# Side-chain changes in an antibody Fv against a four-helix bundle protein

The site on this four-helix bundle protein from the Parcubacteria group posed a mixed chemical problem. A binder had to cover a hydrophobic helical surface while accommodating the charged side chains and exposed backbone around it. All structures and binding outcomes here were predictions from modelled interfaces, not measurements.

Target sequence: MRRYSLGVKIDSLFADIIELISMAQFSAKEERPQTLARAITKNDCLKSMLYVLFELKGIEEKHFLELAQKIEEIGRILYGWKNQAGKPFDFTQGKQNRPKSE

Starting Fv: VH: QVQLVQSGAEVKKPGASVKVSCRASGYTIDSDGISWVRQAPGQGLEWMGWIWPGVEIADYSQKLQGRVTMTTDTSTNTVYMELRTLQSDDTAVYYCARLNLLFTGSGFYLGMDVWGQGTTVTVSS VL: DVVMTQSPLSLPVTLGQPASISCRSSQSVVSRFGNTRLNWFQQGPGQSPRRLIYKASNRSSGVPDRFSGSGSGTDFTLKISRVEAEDVGVYYCMQDVQSPFTFGGGTKVEIK

The two are predicted to dock like this:
């Protein structure tokens, strides 16, 4: 019972993150940073819970590894989007060239 | 400063229920877990379970499974522990403790770092 | 369940002298991430427990240098290099490597 309830809750949180990613992909430029921030928060929360469950032997290793890989990939995508959305790309201006972040 | 403040002492009859509150200040309960530990008079410490309020996932000790429920109220930054079908051997001081989770540059740690002041529950016939 | 066994149960000490408390677990307390999930708590008379040591040997913030933890696997030790009057109370080891979390029976430290 408890393990089933935990698994359903984890899957629900994961589905929420996927929905937020989809919303960010189709949102207006002005709203995208806010939607990305919400997705990052949920992904960080899910990551934290997954690590706690694994550390305390509350989740099977195979399942942990599968979810951890997905959560880390999602995190890299979300942080990459946030950084790109928040920083202008300036390849041509006469002061100093800024590093590319894309 | 991080503090956990618990509700006041309770006297109950066998068969009743008790609901102890644990209000956090200095951090938001969404970010960490809360563990509950009890101590019978003159005895050692016994873990009851934990809850992760941000997702309301809980794990209860098997000894208490079916009698204990932990819930949250994020609007008041409070966790509740309810123990049902009380018996005389449930007489104890009940503590909440934060399960602090911190990610450092090279890893993370998790542990009960801050404790509430305790709530005395007396079950007498 | 992981059984935690402490010794001694009572430890009268002279001020300024060292004290040593032993804790043994019935099985390994090393987590899946490789963390040694062994903790030490201090409970003064009439007080809530306070964490002293986590991960077997790491002092919590605000804990004096005279407290040190050591050990690995199933055998652990808490040492107080020079006992002070404020160190009286009951000391508990605890594993949180798996549910249920379990405490040792406690060691009462008192000044003789």
């Amino acid at each position: 019972m408890r393990r089933y309830s935990l698994g359903v809750k984890i899957d629900s949180l994961f589905a929420d993150i996927i929905e937020l990613i989809s919303m960010a992909q189709f949102s207006a430029k002005e709203e995208r940073p806010q939607t990305l921030a919400r997705a990052i928060t949920k992904n960080d929360c899910l990551k934290s819970m997954l690590y706690v469950l694994f550390e305390l032997k509350g989740i099977e290793e195979k399942h942990f590894l599968e979810l951890a890989q997905k959560i880390e990939e999602i995190g890299r995508i979300l942080y990459g989007w946030k950084n790109q959305a928040g920083k202008p790309f300036d390849f041509t201006q006469g002061k100093q060239n800024r590093p590319k972040s894309e | 400063q991080v503090q956990l403040v618990q509700s006041g002492a309770e006297v109950k009859k066998p068969g009743a229920s008790v609901k102890v509150s644990c209000r956090a200040s200095g951090y938001t309960i969404d970010s960490d877990g809360i563990s509950w530990v009890r101590q019978a008079p003159g005895q050692g410490l016994e873990w009851m379970g934990w809850i992760w309020p941000g997702v309301e996932i809980a794990d209860y000790s098997q000894k208490l499974q079916g009698r204990v429920t932990m819930t949250t109220d994020t609007s008041t930054n409070t966790v509740y522990m309810e123990l049902r079908t009380l018996q005389s051997d449930d007489t104890a001081v009940y503590y909440c403790a934060r399960l602090n989770l911190l990610f450092t540059g090279s890893g993370f740690y998790l542990g009960m770092d801050v404790w509430g002041q305790g709530t005395t529950v007396t079950v007498s016939s | 369940d992981v059984v935690m066994t402490q010794s001694p149960l009572s430890l009268p000490v002279t001020l300024g002298q060292p004290a040593s408390i032993s804790c043994r677990s019935s099985q390994s307390v090393v987590s899946r991430f490789g963390n040694t999930r062994l903790n030490w708590f201090q409970q003064g008379p009439g007080q809530s427990p306070r964490r002293l040591i986590y991960k077997a040997s790491n002092r919590s913030s605000g804990v004096p240098d005279r407290f040190s933890g050591s050990g690995s696997g199933t055998d652990f030790t808490l040492k107080i290099s020079r006992v002070e009057a404020e160190d009286v109370g009951v000391y508990y080891c605890m594993q949180d490597v798996q549910s249920p979390f379990t405490f040792g029976g406690g060691t009462k430290v008192e000044i003789k």

HC and LC mark the binder's heavy- and light-chain residues, numbered sequentially along each chain; unprefixed residues belong to the target. Initially, the heavy chain covered Met49, Tyr51 and Val52, while LC Ser31, LC Asn35 and LC Arg37 made polar bonds to Glu55.

## Round 1: HC Phe108Trp and LC Ser31Ile

With HC Phe108Trp and LC Ser31Ile, the binder was expected to bind less tightly. HC Phe108 had rested against Tyr51 and Glu55, and LC Ser31 had hydrogen-bonded to Glu55, which an isoleucine side chain cannot do. The variant could not be placed reliably, and the starting design remained the running best.

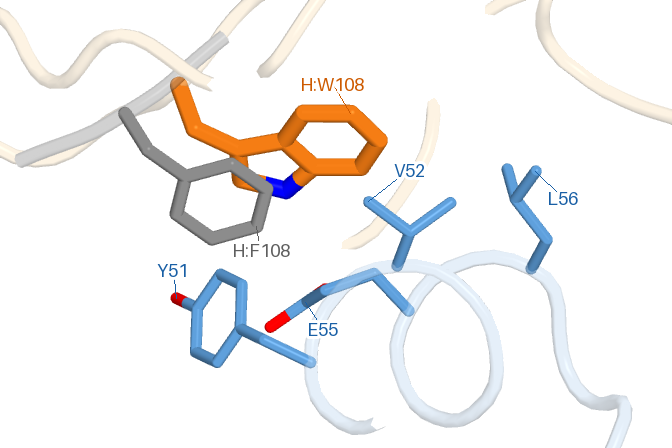
HC Phe108Trp near Tyr51, Val52, Glu55 and Leu56, with the old side chain gray, the new one orange and target residues blue. These views use one predicted model apiece and draw its polar contacts as dashes; the text goes by what most predictions agree on, which may be fewer bonds.

## Round 2: LC Arg32Asn

LC Arg32Asn improved predicted affinity and became the running best. The arginine had lain against Phe54 and Lys57 and hydrogen-bonded to the Ile59 backbone. Asparagine still touched Phe54 and bonded to its backbone instead, while LC Arg37 gained contact with Leu56. A short, neutral amide may have suited this spot by removing a positive charge beside Lys57.

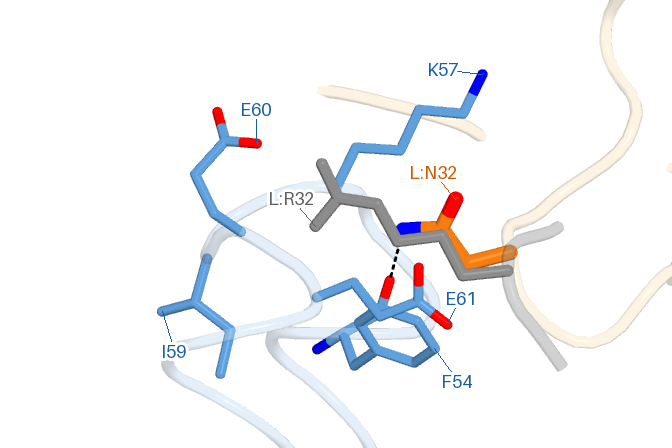
LC Arg32Asn with Phe54, Lys57 and Ile59.

## Round 3: HC Leu110Ile and LC Asn32Gly

HC Leu110Ile with LC Asn32Gly made predicted binding much weaker. Glycine removed the amide that had bonded to Phe54, and isoleucine moved the branch point of a side chain covering Val52 and Leu56. Either could have mattered, but no dependable model emerged. The pair was dropped.

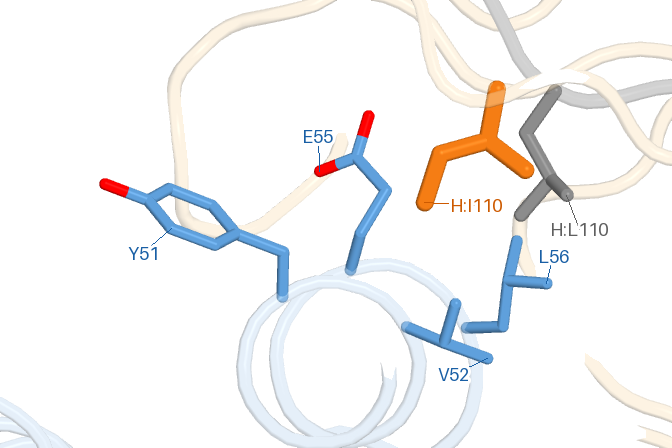
HC Leu110Ile with Val52, Glu55 and Leu56.

## Round 4: LC Asn32Glu and LC Val97Gln

When LC Asn32Glu and LC Val97Gln were introduced, the predicted complex was weaker, and neither was kept. The binder sat differently, with LC Glu32 making a backbone hydrogen bond to Glu61 in place of the Phe54 contacts. This brought two negative charges together, probably at a cost. LC Gln97 lost the valine's contact with Lys57.

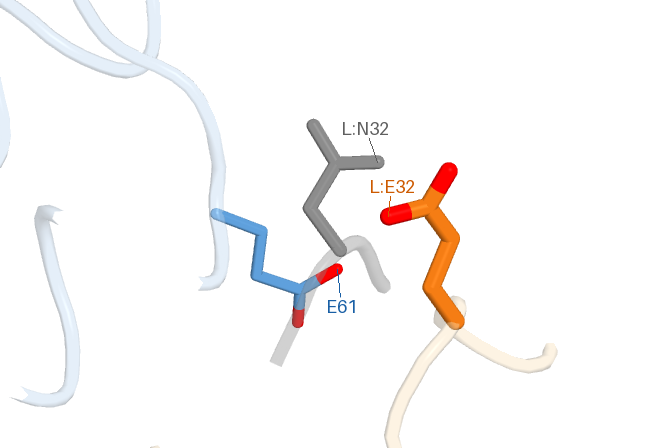
LC Asn32Glu near Glu61, with the old binder superimposed on the new pose.

## Round 5: HC Ile57Leu and HC Phe108Lys

For the HC Ile57Leu, HC Phe108Lys variant, predicted affinity held roughly steady. HC Ile57 had contacted Leu6, Lys9, Leu13 and Met49, whereas leucine only grazed Tyr4 and Met49. HC Lys108 lost the ring's contact with Glu55. HC Val55 gained a backbone hydrogen bond to Lys9, but the contacts did not fully explain this tolerance. The running best was unchanged.

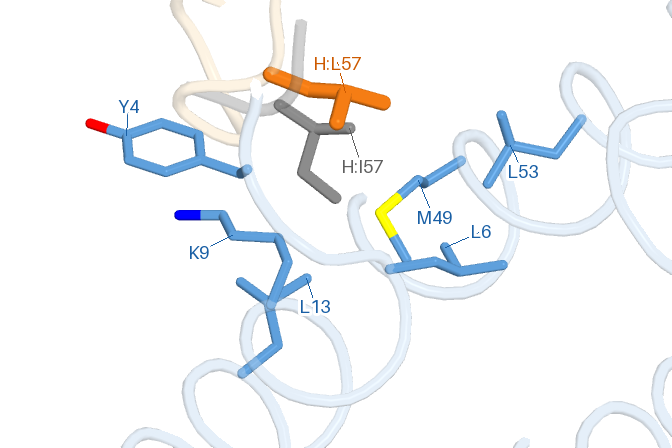
HC Ile57Leu with Tyr4, Leu6, Lys9, Leu13 and Met49.

## Round 6: HC Leu102Gln and LC Ser99Leu

HC Leu102Gln with LC Ser99Leu was favorable for predicted binding, and both were carried forward. HC position 102 made no consistent contact before or after. LC Ser99 had only brushed Leu56, but leucine settled against Tyr4 and formed a backbone hydrogen bond with it. HC Trp50 exchanged Leu53 for Tyr4 and Leu56, and HC Ala58 bonded to Ser5, while some packing on Cys45 and Met49 was lost. Engaging the target's N-terminal segment plausibly helped, although neither substitution was tested alone.

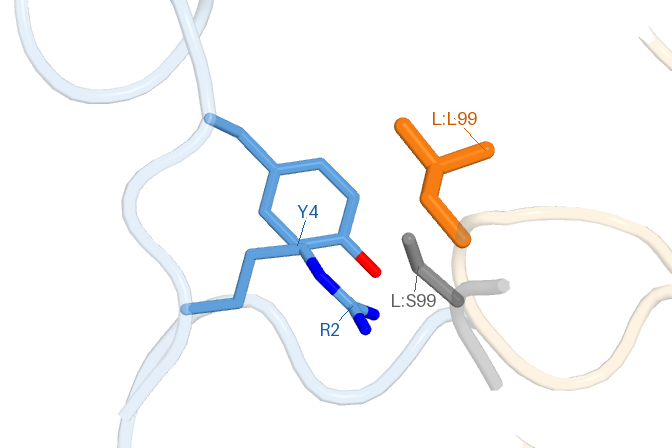
LC Ser99Leu with Arg2 and Tyr4.

## Round 7: HC Gly54Met and HC Ile57Asp

With HC Gly54Met and HC Ile57Asp, the binder was expected to bind more tightly, and this became the running best. Methionine reached across Cys45 and Met49, where glycine had scarcely met Cys45. HC Ile57 had made only nonpolar contacts with Ser5, Leu6 and Lys9; aspartate hydrogen-bonded to Ser5 and the Leu6 backbone. HC Asp59 also bonded to that backbone, giving up a bond to Ser5. The pair appeared to match both the hydrophobic patch and its polar edge.

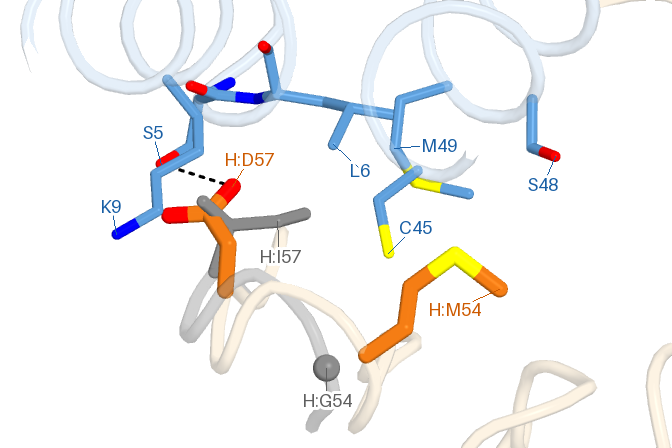
HC Gly54Met and HC Ile57Asp with Ser5, Leu6, Lys9, Cys45 and Met49.

## Round 8: HC Leu101Phe

Predicted affinity was essentially maintained with HC Leu101Phe. The ring kept the leucine's contact with Val52 and added Ser48, but HC Leu110 lost Val52. The extra bulk seemed merely to redistribute packing, and it was not retained.

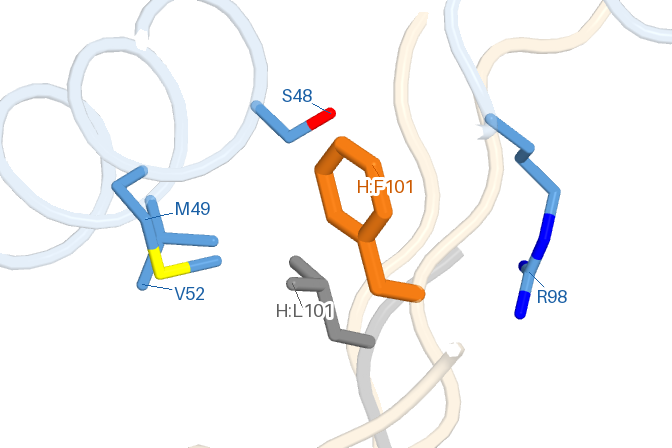
HC Leu101Phe with Ser48, Met49 and Val52.

## Round 9: HC Phe108Tyr and LC Arg37Trp

HC Phe108Tyr with LC Arg37Trp made predicted binding far weaker and was discarded. Tyrosine added a hydroxyl to a ring lying on Tyr51, Val52 and Glu55, while tryptophan could not replace the arginine's salt bridge to Glu55. That loss was a plausible cause, though the binder's placement was too uncertain to tell.

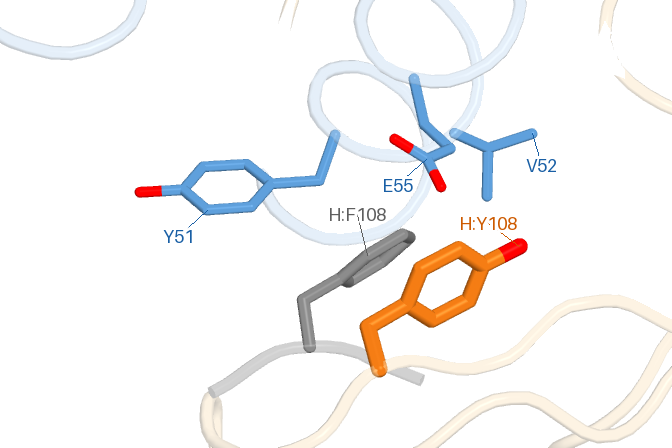
HC Phe108Tyr near Tyr51, Val52 and Glu55, with the variant superimposed on the earlier pose.

## Round 10: HC Asp57Ile and LC Asn35Tyr

When HC Asp57Ile and LC Asn35Tyr were introduced, the modelled complex was weaker, so the running best stood. Isoleucine touched Ser5, Leu6 and Lys9 without the aspartate's hydrogen bonds. LC Tyr35 hardly reached Glu55, to which asparagine had bonded. Despite some new bonds nearby, losing polar partners in both places probably hurt.

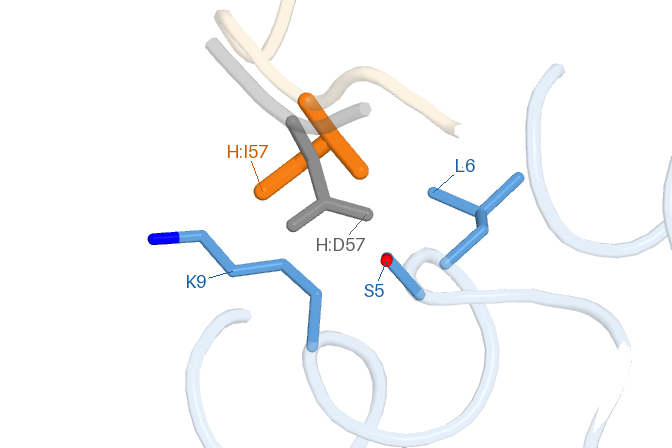
HC Asp57Ile with Ser5, Leu6 and Lys9.

## Round 11: HC Val55Ile and LC Leu99Pro

For the HC Val55Ile, LC Leu99Pro variant, predicted affinity declined, and it was set aside. Isoleucine preserved the valine's contacts with Lys9, Leu13 and Met49 and added Leu6. Proline, which lacks a backbone NH, lost the leucine's packing on Arg2 and Tyr4 and its bond to Tyr4, making it the likelier cause.

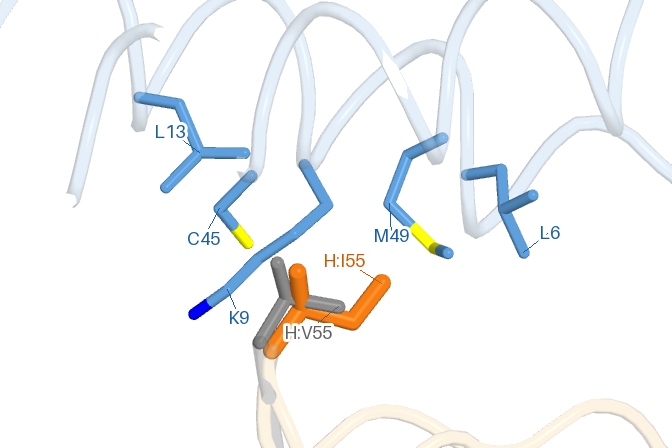
HC Val55Ile with Leu6, Lys9, Leu13 and Met49.

## Round 12: HC Leu110Phe and LC Asn32Lys

HC Leu110Phe with LC Asn32Lys was unfavorable for predicted binding and was not kept. HC Phe110 retained Leu56 but lost Val52, and as the binder shifted, HC Trp52 lost Val52 and HC Met54 lost Met49. Lysine preserved the asparagine's contacts with Phe54 but restored a positive charge near Lys57. Disturbed packing or repulsion could have contributed.

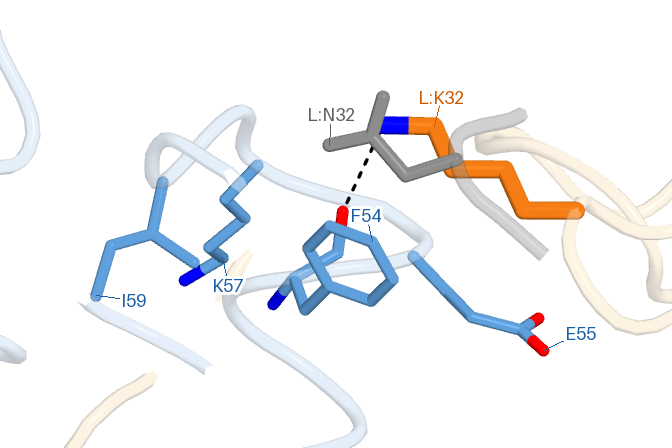
LC Asn32Lys with Phe54, Glu55, Lys57 and Ile59.

## Round 13: HC Asp57Gln and HC Asp59Phe

With HC Asp57Gln and HC Asp59Phe, the binder was expected to bind much less tightly, and both were rejected. Each aspartate had hydrogen-bonded to Ser5 and Leu6. Glutamine only touched Leu6, phenylalanine lay against Arg2 and Leu6, and HC Ala58 lost its bond to Ser5. Nonpolar contact apparently could not replace this network.

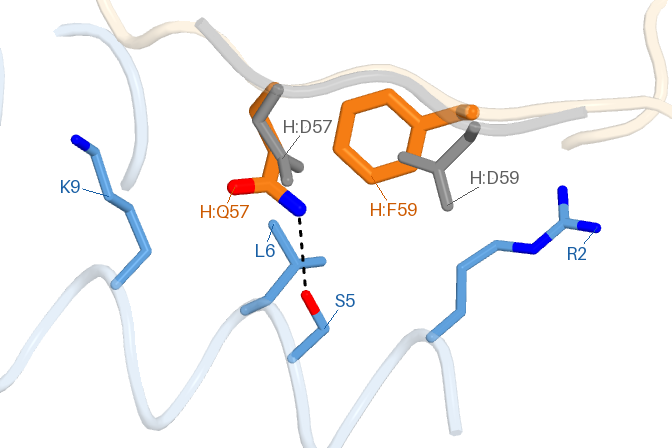
HC Asp57Gln and HC Asp59Phe with Arg2, Ser5, Leu6 and Lys9, with the old binder superimposed on the new pose.

## Round 14: HC Met54Trp and LC Asn32Trp

Predicted affinity worsened sharply with HC Met54Trp and LC Asn32Trp, leaving the running best unchanged. Rigid indoles replaced the flexible methionine on Cys45 and Met49 and the small amide at Phe54. Crowding was possible, but no trustworthy complex was obtained to show it.

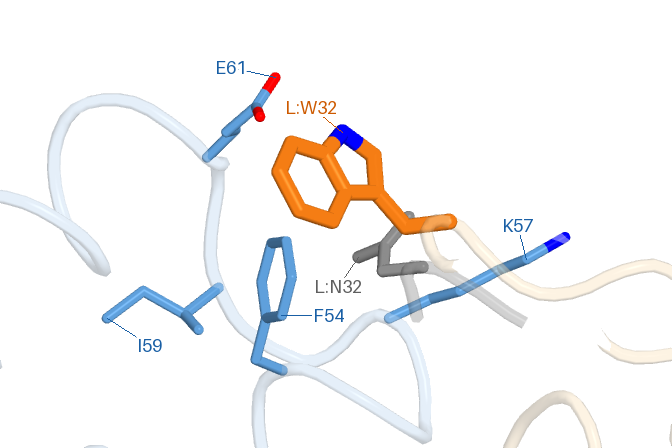
LC Asn32Trp near Phe54, Lys57, Ile59 and Glu61, with the variant superimposed on the earlier pose.

## Round 15: LC Val30Phe and LC Asp96Arg

LC Val30Phe with LC Asp96Arg made predicted binding far weaker and was not adopted. The binder took a different orientation, and LC Phe30 lost the valine's backbone hydrogen bond to Lys57. LC position 96 remained marginal, skimming Tyr51 instead of Leu56. Added bulk or the charge reversal may have disturbed the light-chain loops.

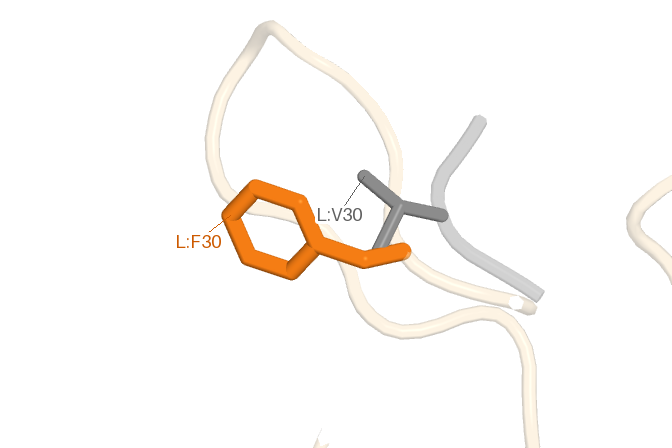
LC Val30Phe, with the old binder superimposed on the new pose and no target residue close enough to draw.

## The resulting design and what the target favored

The best design came from round 7 and carried HC Gly54Met, HC Ile57Asp, HC Leu102Gln, LC Arg32Asn and LC Ser99Leu. It was predicted to bind far better than the starting Fv, with a confidently modelled interface.

Final Fv: VH: QVQLVQSGAEVKKPGASVKVSCRASGYTIDSDGISWVRQAPGQGLEWMGWIWPMVEDADYSQKLQGRVTMTTDTSTNTVYMELRTLQSDDTAVYYCARLNLQFTGSGFYLGMDVWGQGTTVTVSS VL: DVVMTQSPLSLPVTLGQPASISCRSSQSVVSNFGNTRLNWFQQGPGQSPRRLIYKASNRSSGVPDRFSGSGSGTDFTLKISRVEAEDVGVYYCMQDVQLPFTFGGGTKVEIK

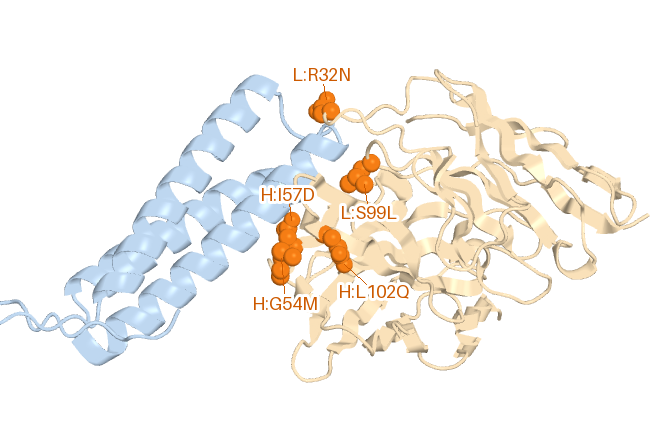
The final complex, with the target pale blue, the binder pale orange and side chains that differ from the start as orange spheres.

The predictions favored hydrophobic cover for Cys45, Met49, Tyr51, Val52 and Leu56, supplied by HC Trp50, HC Trp52, HC Met54, HC Val55, HC Phe103 and HC Leu110. At the N-terminal segment, they favored LC Leu99 against Tyr4 and short carboxylates at HC 57 and 59 for Ser5 and the Leu6 backbone. Glu55 appeared best served by the polar donors LC Ser31, LC Asn35 and LC Arg37, and the Phe54 backbone by a small, neutral amide at LC 32.

Variants that removed these polar partners, put charge at LC 32, altered HC Leu110 or introduced tryptophan fared worse. Most of that evidence came from paired substitutions, so the predictions argued against those combinations more firmly than against any single residue.